# Nanobody design review: a Lewinellaceae HTH merR-type domain-containing protein

The target is an HTH merR-type domain-containing protein from Lewinellaceae.

Target sequence: MAKELTKDDLKLYYSIGEVSELLGINATKIRYWDKEFTHLKPNKNSRGDRRFTKENIKQLRQIDNLLNHRKFTIEGARQEIAAQKKGGSEDKDAVVSRLLRVRRRLEGML

Starting nanobody, numbered sequentially along the chain: QVQLVESGGGLVQAEGSLRLSCLVSGDVDIIVTMGWYRQAPGKQREFVARIFYNGITNYADSVRGRFTISKDNSKKTLYLQMGSLQPEDTAVYYCRLLSFSDYWGQGTQVTVSS

Backbone model:
Amino acid sequence: MAKELTKDDLKLYYSIGEVSELLGINATKIRYWDKEFTHLKPNKNSRGDRRFTKENIKQLRQIDNLLNHRKFTIEGARQEIAAQKKGGSEDKDAVVSRLLRVRRRLEGML
Amino acid sequence: QVQLVESGGGLVQAEGSLRLSCLVSGDVDIIVTMGWYRQAPGKQREFVARIFYNGITNYADSVRGRFTISKDNSKKTLYLQMGSLQPEDTAVYYCRLLSFSDYWGQGTQVTVSS
């Protein structure tokens, strides 16, 4: 009982143009973030063109949220991403995350 | 398996207004950009307006200032408010949802009479 796969089900890589269209982030900013956030590490084809996975696209969305929605500096965003990657919900980190969520809820109400 | 159903098209006189709706059904990824495209008879399909997942909008120059794209996440509906309509706006209007997959609706006809 093999599931019939569409072309989009088999798509592993997205070009920088496709990522830009999906996220509304211009290619220059995507390249800049690739340099500033070393965890992205998009693959490159033999011609040097960046190829982005779905995970890379989710990572770019996270960066956009931290920088543009939550107003982190570049360095602050790096630190936040590093803390999340360690799976590191120490009690302190969980409390801080909860407080940030509460603050955003209150801002939405006020 | 995502489906898009457009509605709100019809016949309207020049300088009139219409609001198109696009109802989204099915499970979609959290990264979703939506838009409207149109195709007049004998012409290629052209971009009209788009709203990115983060709320930023783009408009084709031909509609800027006359059309407004918006969405209502609670109703899973995309809108296109069209004002100051002209006969040149006559076309089939298509809703597009771009996530990791690319989805299109069947279209709704808009006809603007002089």

All structures and binding effects described here are computed predictions rather than measurements.

## 1. V32N and T57I

The starting design is the first template, and neither its Val32 in CDR1 nor its Thr57 in CDR2 holds a steady target contact. Together, V32N and T57I are predicted to boost binding, and this mutant becomes the template.

Asn32 nestles against target Leu22 and Leu23 and hydrogen-bonds to Arg61. The pose shifts: binder Asp29 forms a salt bridge with target Lys58, and binder Ile31 trades packing for a backbone hydrogen bond to target Arg61. Ile57 in the binder makes no steady contact, so Asn32 is the likelier contributor, though neither mutation is tested alone.

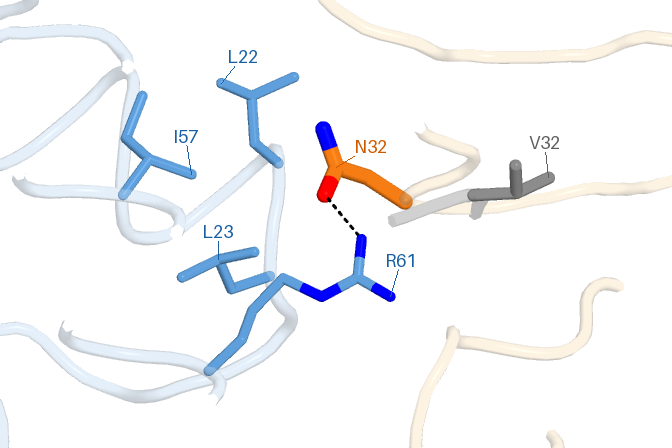
V32N beside target Leu22, Leu23, Ile57 and Arg61, with the old side chain gray, the new one orange and target residues blue. Throughout, dashed lines are the polar contacts of just the one model drawn; the description keeps to bonds found in a majority of the models.

## 2. I30Y and F52I

I30Y enlarges a CDR1 residue lying against target Lys58 and Arg61, while F52I removes a CDR2 ring covering target Leu23 and Gly24. The pair is predicted to diminish binding sharply, so the template stays.

No reliable pose emerges. Tyrosine may crowd its site, or isoleucine may fit poorly where a flat ring lay.

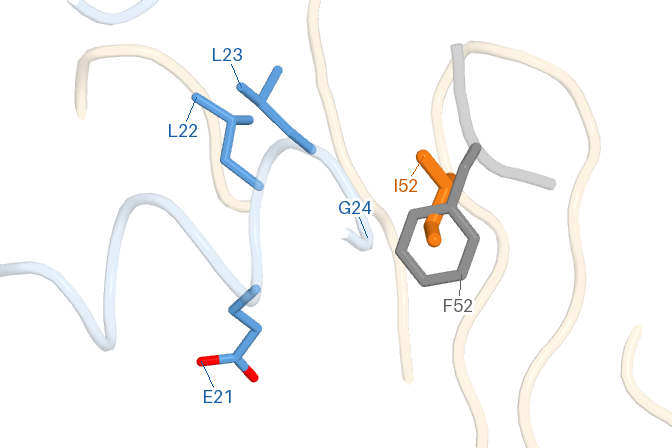
F52I with target Glu21, Leu22, Leu23 and Gly24.

## 3. I31G and N54Q

I31G strips the side chain from a CDR1 residue whose backbone bonds to target Arg61. N54Q lengthens the CDR2 amide that hydrogen-bonds to target Asp64. Predicted binding is greatly diminished, and neither mutation is kept.

The mutant cannot be placed with confidence. Glycine could loosen the loop, and glutamine could overshoot its partner.

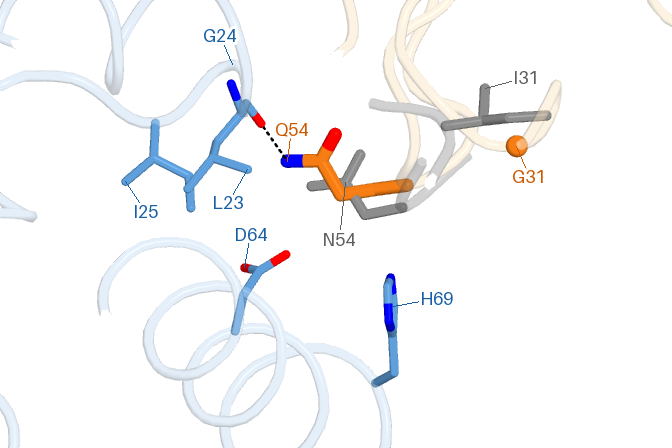
N54Q and I31G with target Leu23, Gly24, Ile25, Asp64 and His69.

## 4. Y53R

Tyr53 in CDR2 rests against target Leu23, Arg61 and Asp64, and also hydrogen-bonds to that aspartate. On its own, Y53R is predicted to diminish binding severely, and tyrosine stays.

The modelled complex is too uncertain to yield contacts. Arginine could in principle pair with target Asp64, but it probably sacrifices the ring's packing while bringing positive charge close to target Arg61.

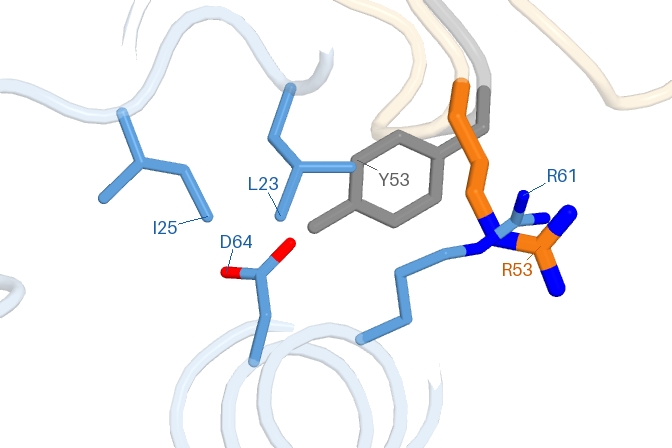
Y53R laid onto the earlier design's pose, with target Leu23, Ile25, Arg61 and Asp64.

## 5. S99R and S101R

S99R and S101R put arginines into CDR3, where Ser99 grazes target Asp8 and Leu22, and Ser101 meets target Asp8 through packing and a backbone hydrogen bond. This combination is predicted to diminish binding greatly and is dropped.

There is no dependable pose to inspect. Despite the nearby acid, the loop may lack room for such long side chains, or their like charges may distort it.

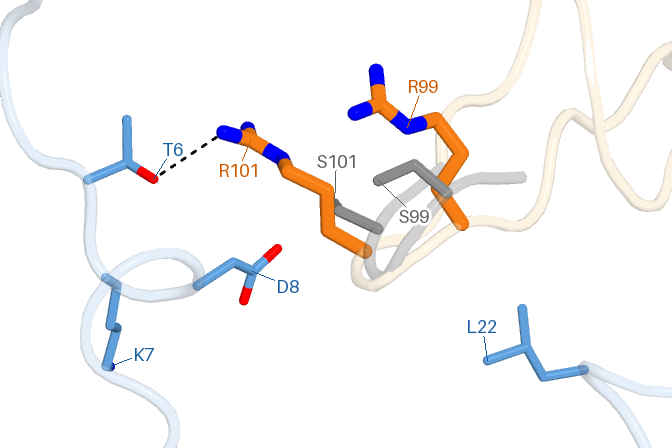
S101R and S99R with target Thr6, Lys7, Asp8 and Leu22.

## 6. Y103S

Y103S shrinks a CDR3 residue that only brushes target Thr6. Predicted binding is essentially unchanged, and the template keeps Tyr103.

Ser103 has no lasting contact. Binder Arg96 gains a salt bridge to target Glu21 and binder Phe100 a backbone hydrogen bond to target Tyr14, while the bridge to target Lys58 and some packing against target Asp64 disappear. The ring at 103 appears dispensable.

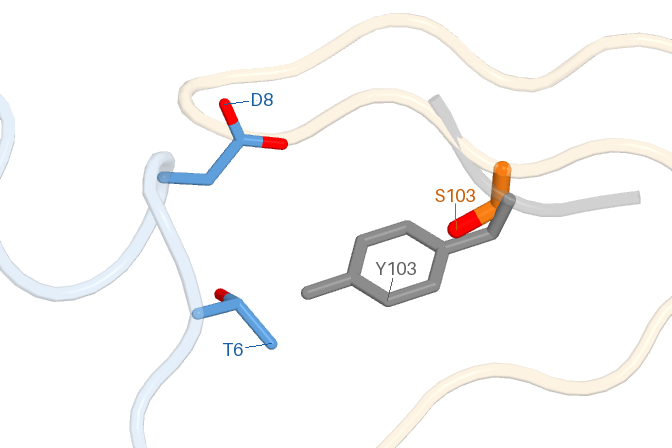
Y103S with target Thr6 and Asp8.

## 7. I31K

I31K places a charge in CDR1, at a residue that engages target Arg61 through its backbone. The mutation is predicted to diminish binding steeply and is not carried forward.

No trustworthy pose results. Lysine could make the same backbone bond, so that contact does not explain the loss. The branched, hydrophobic isoleucine may help shape the loop, which would also fit the mutant containing I31G.

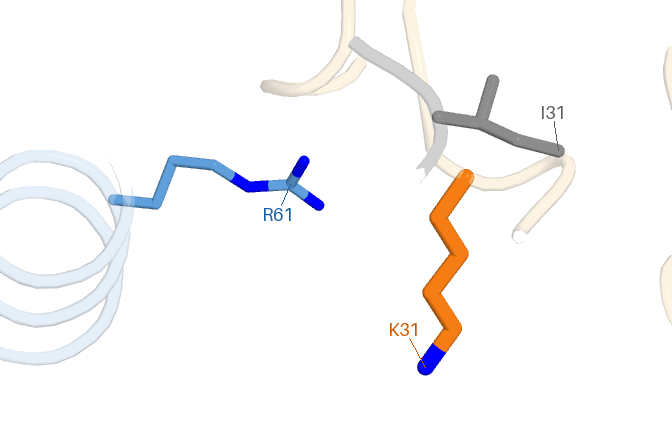
I31K laid onto the earlier design's pose, with target Arg61.

## 8. N32K and F100Y

N32K replaces the CDR1 amide that contacts target Leu22, Leu23 and Arg61. F100Y adds a hydroxyl to the CDR3 ring lying against target Asp8, Tyr14, Lys54 and Ile57. Binding is predicted to stay about level, so the template stands.

In a shifted pose, Lys32 merely skims target Leu22, while Tyr100 keeps most of the ring's packing and makes a backbone hydrogen bond to target Tyr14. Binder Ile31 exchanges its backbone bond for packing, and binder Arg50 pairs with target Glu21, but the bridge to target Lys58 is lost. Gains and losses plausibly cancel.

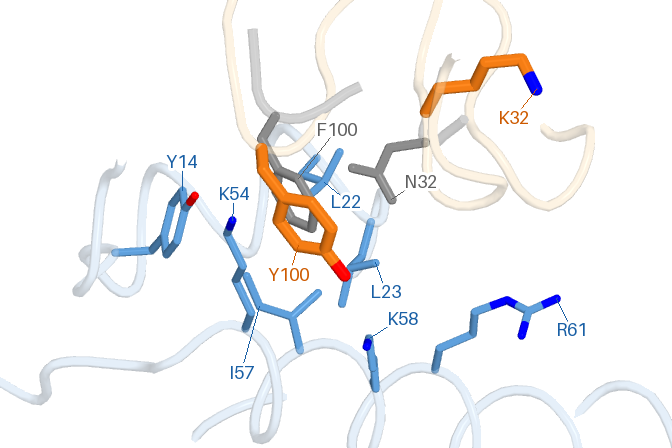
F100Y and N32K with target Tyr14, Leu22, Leu23, Lys54, Ile57, Lys58 and Arg61.

## 9. L98R

Leu98 in CDR3 leans on target Leu22. The single mutation L98R is predicted to boost binding and joins the template.

Arg98 preserves that packing and adds a salt bridge to target Glu21. Arginine likely suits this stretch of helix because its hydrocarbon stem can cover the leucine while its charged tip reaches the neighbouring acid.

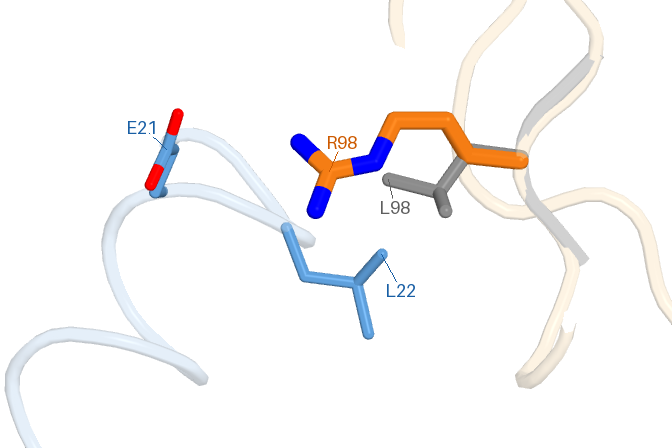
L98R, with the old binder laid onto the new pose, beside target Glu21 and Leu22.

## 10. F100L

F100L swaps an aromatic side chain for an aliphatic one in CDR3, where Phe100 now sits against target Lys54, Ile57 and Lys58. Predicted binding diminishes drastically, and Phe100 is retained.

The mutant's placement is uncertain. Since tyrosine is tolerated here alongside N32K, the site seems to need a broad ring across the target's isoleucine and lysine stems, beyond simple hydrophobicity.

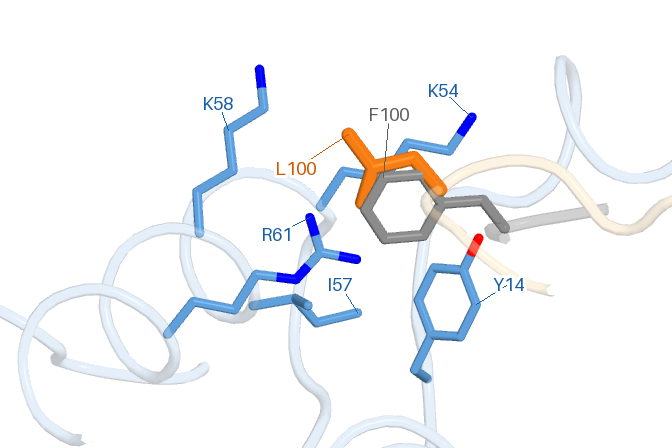
F100L with target Tyr14, Lys54, Ile57, Lys58 and Arg61.

## 11. V28I

V28I adds one carbon to a CDR1 residue with no stable target contact. It is predicted to diminish binding strongly, leaving the template as it is.

Ile28 makes no steady contact either, but its neighbours change. Binder Ile31 gains packing yet loses its backbone bond to target Arg61, and binder Asn32 comes away from target Leu22 and Leu23. The effect is probably indirect, through the shape of CDR1.

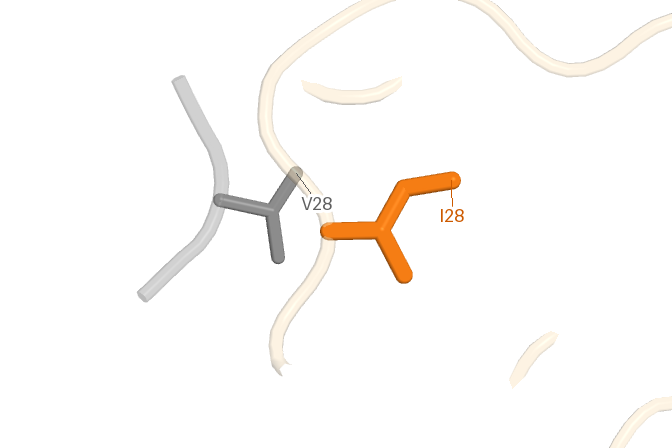
V28I, with no target residue near enough to be drawn.

## 12. D29E and T33A

In CDR1, D29E lengthens an acid that now only just reaches target Lys58, and T33A removes a hydroxyl from a residue that hydrogen-bonds to the backbone of target Leu22. These mutations are predicted to boost binding, and both enter the template.

Glu29 forms a salt bridge with target Lys58, while Ala33 keeps only faint contact with target Leu22. Glutamate's extra reach may outweigh the lost hydrogen bond, although alanine could also help in its own right.

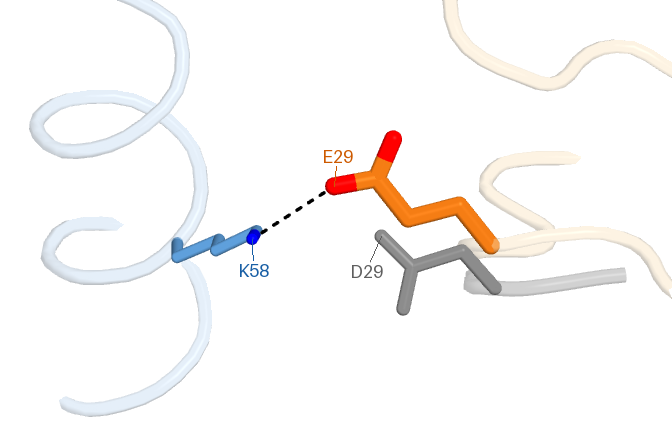
D29E with target Lys58.

## 13. I30F and R98S

I30F introduces a ring where CDR1 meets target Lys58 and Arg61. R98S shortens the CDR3 residue spanning target Glu21 and Leu22. The mutant shows diminished predicted binding and is set aside.

The pose moves, with Phe30 keeping the same partners as isoleucine. Ser98 loses the salt bridge and hardly reaches target Leu22. That loss is the likelier cause, given the result for L98R, but I30F may share in it.

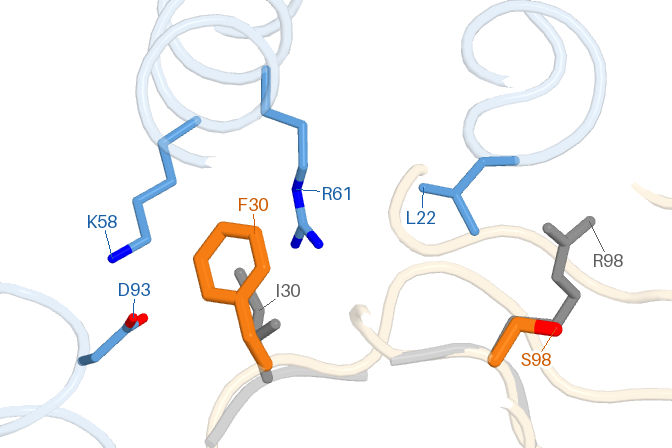
I30F and R98S, with the old binder laid onto the new pose, beside target Leu22, Lys58, Arg61 and Asp93.

## 14. F52Y and D102E

F52Y modifies the CDR2 ring now covering target Leu22, Leu23 and Gly24, and D102E extends a CDR3 acid with no persistent contact. Little change in binding is predicted, and neither is adopted.

Tyr52 still lies over target Leu23 and Gly24, and binder Glu102 remains unengaged. Keeping a flat ring probably preserves the packing that matters.

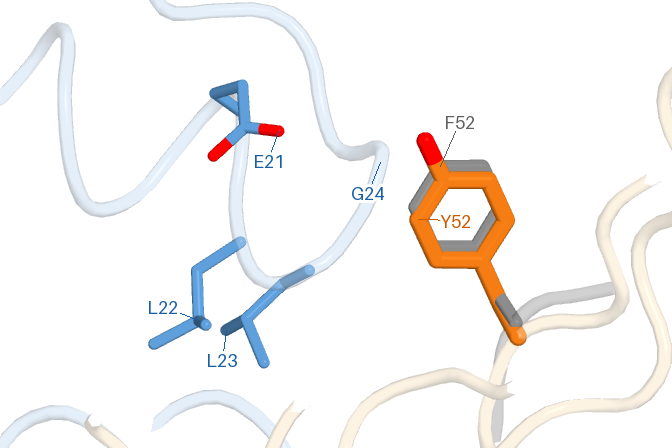
F52Y with target Glu21, Leu22, Leu23 and Gly24.

## 15. S99I

S99I puts a branched hydrophobe in CDR3, where Ser99 lightly touches target Leu22. This mutation is predicted to diminish binding, so serine remains.

Ile99 makes only glancing contact with target Asp8 and Leu22. Nearby CDR3 residues gain contacts with target Lys7 and Asp8, but binder Phe100 loses its packing against target Lys58. Bulk at 99 may pull the loop from its preferred seat, consistent with the mutant containing S99R.

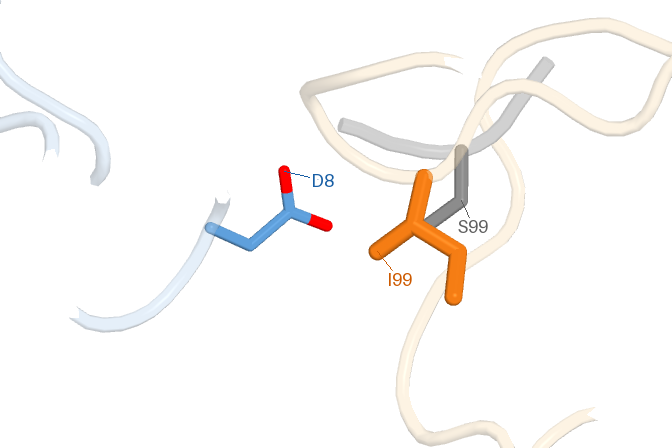
S99I with target Asp8.

## 16. I30L and N54K

I30L moves the branch point of the CDR1 side chain against target Lys58 and Arg61. N54K replaces the CDR2 amide bonded to target Asp64. Together they are predicted to diminish binding heavily, and the template is unchanged.

Leu30 holds only target Arg61. Lys54 forms no salt bridge with target Asp64, instead settling against target Gly24 and hydrogen-bonding to its backbone. Either lost contact could be responsible, and lysine may be too long to use the nearby acid.

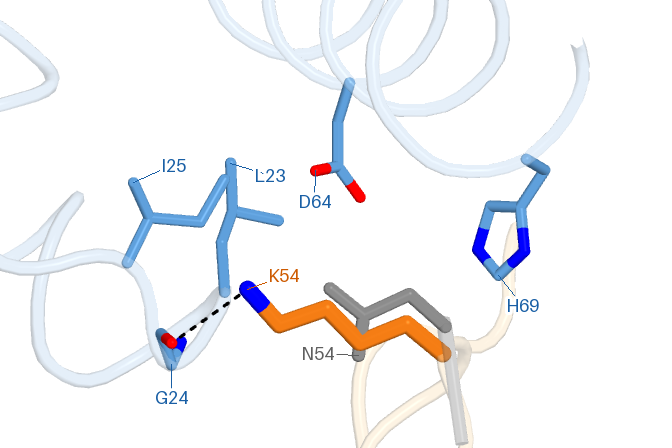
N54K with target Leu23, Gly24, Ile25, Asp64 and His69.

## What this target wants from a binder

The best design is mutant 12, which carries D29E, V32N, T33A, T57I and L98R. Together these are predicted to boost binding greatly over the starting nanobody, and the interface is modelled with confidence.

Final sequence: QVQLVESGGGLVQAEGSLRLSCLVSGDVEIINAMGWYRQAPGKQREFVARIFYNGIINYADSVRGRFTISKDNSKKTLYLQMGSLQPEDTAVYYCRLRSFSDYWGQGTQVTVSS

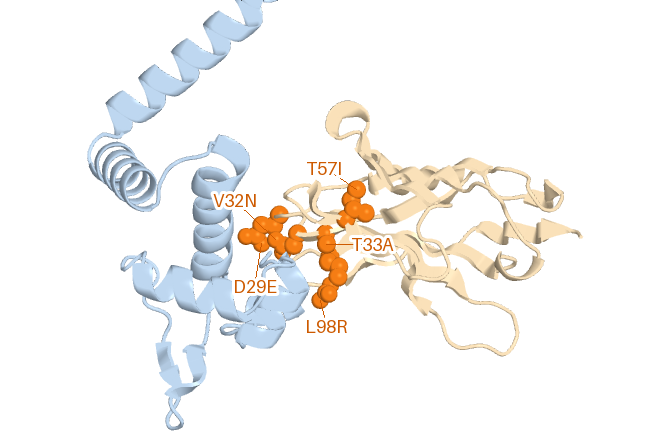
The whole final complex, with the target pale blue, the binder pale orange and side chains that differ from the start as orange spheres.

The predictions favor aromatic rings at binder positions 52, 53 and 100. Phe52 covers target Leu22 to Gly24, Tyr53 spans target Leu23, Arg61 and Asp64, and Phe100 lies across target Lys54, Ile57 and Lys58. Single mutations support the rings at 53 and 100, while paired mutations suggest that tyrosine is acceptable at 52 and 100.

Around these rings, the models favor polar side chains of suitable reach. The clearest case is binder Arg98, which pairs with target Glu21. Evidence is less direct for Glu29 facing target Lys58, Asn32 facing target Arg61, Asn54 facing target Asp64 and Ser101 facing target Asp8, because each position changes only alongside another.

The predictions also favor keeping the binder's Val28, Ile31 and, less certainly, Ile30 in CDR1, along with a small residue at 99 in CDR3. They argue against losing the rings, adding bulk at 28 or 99, or introducing arginine or lysine merely because a target acid is nearby. Added charge fares best where the side chain also preserves the packing already there.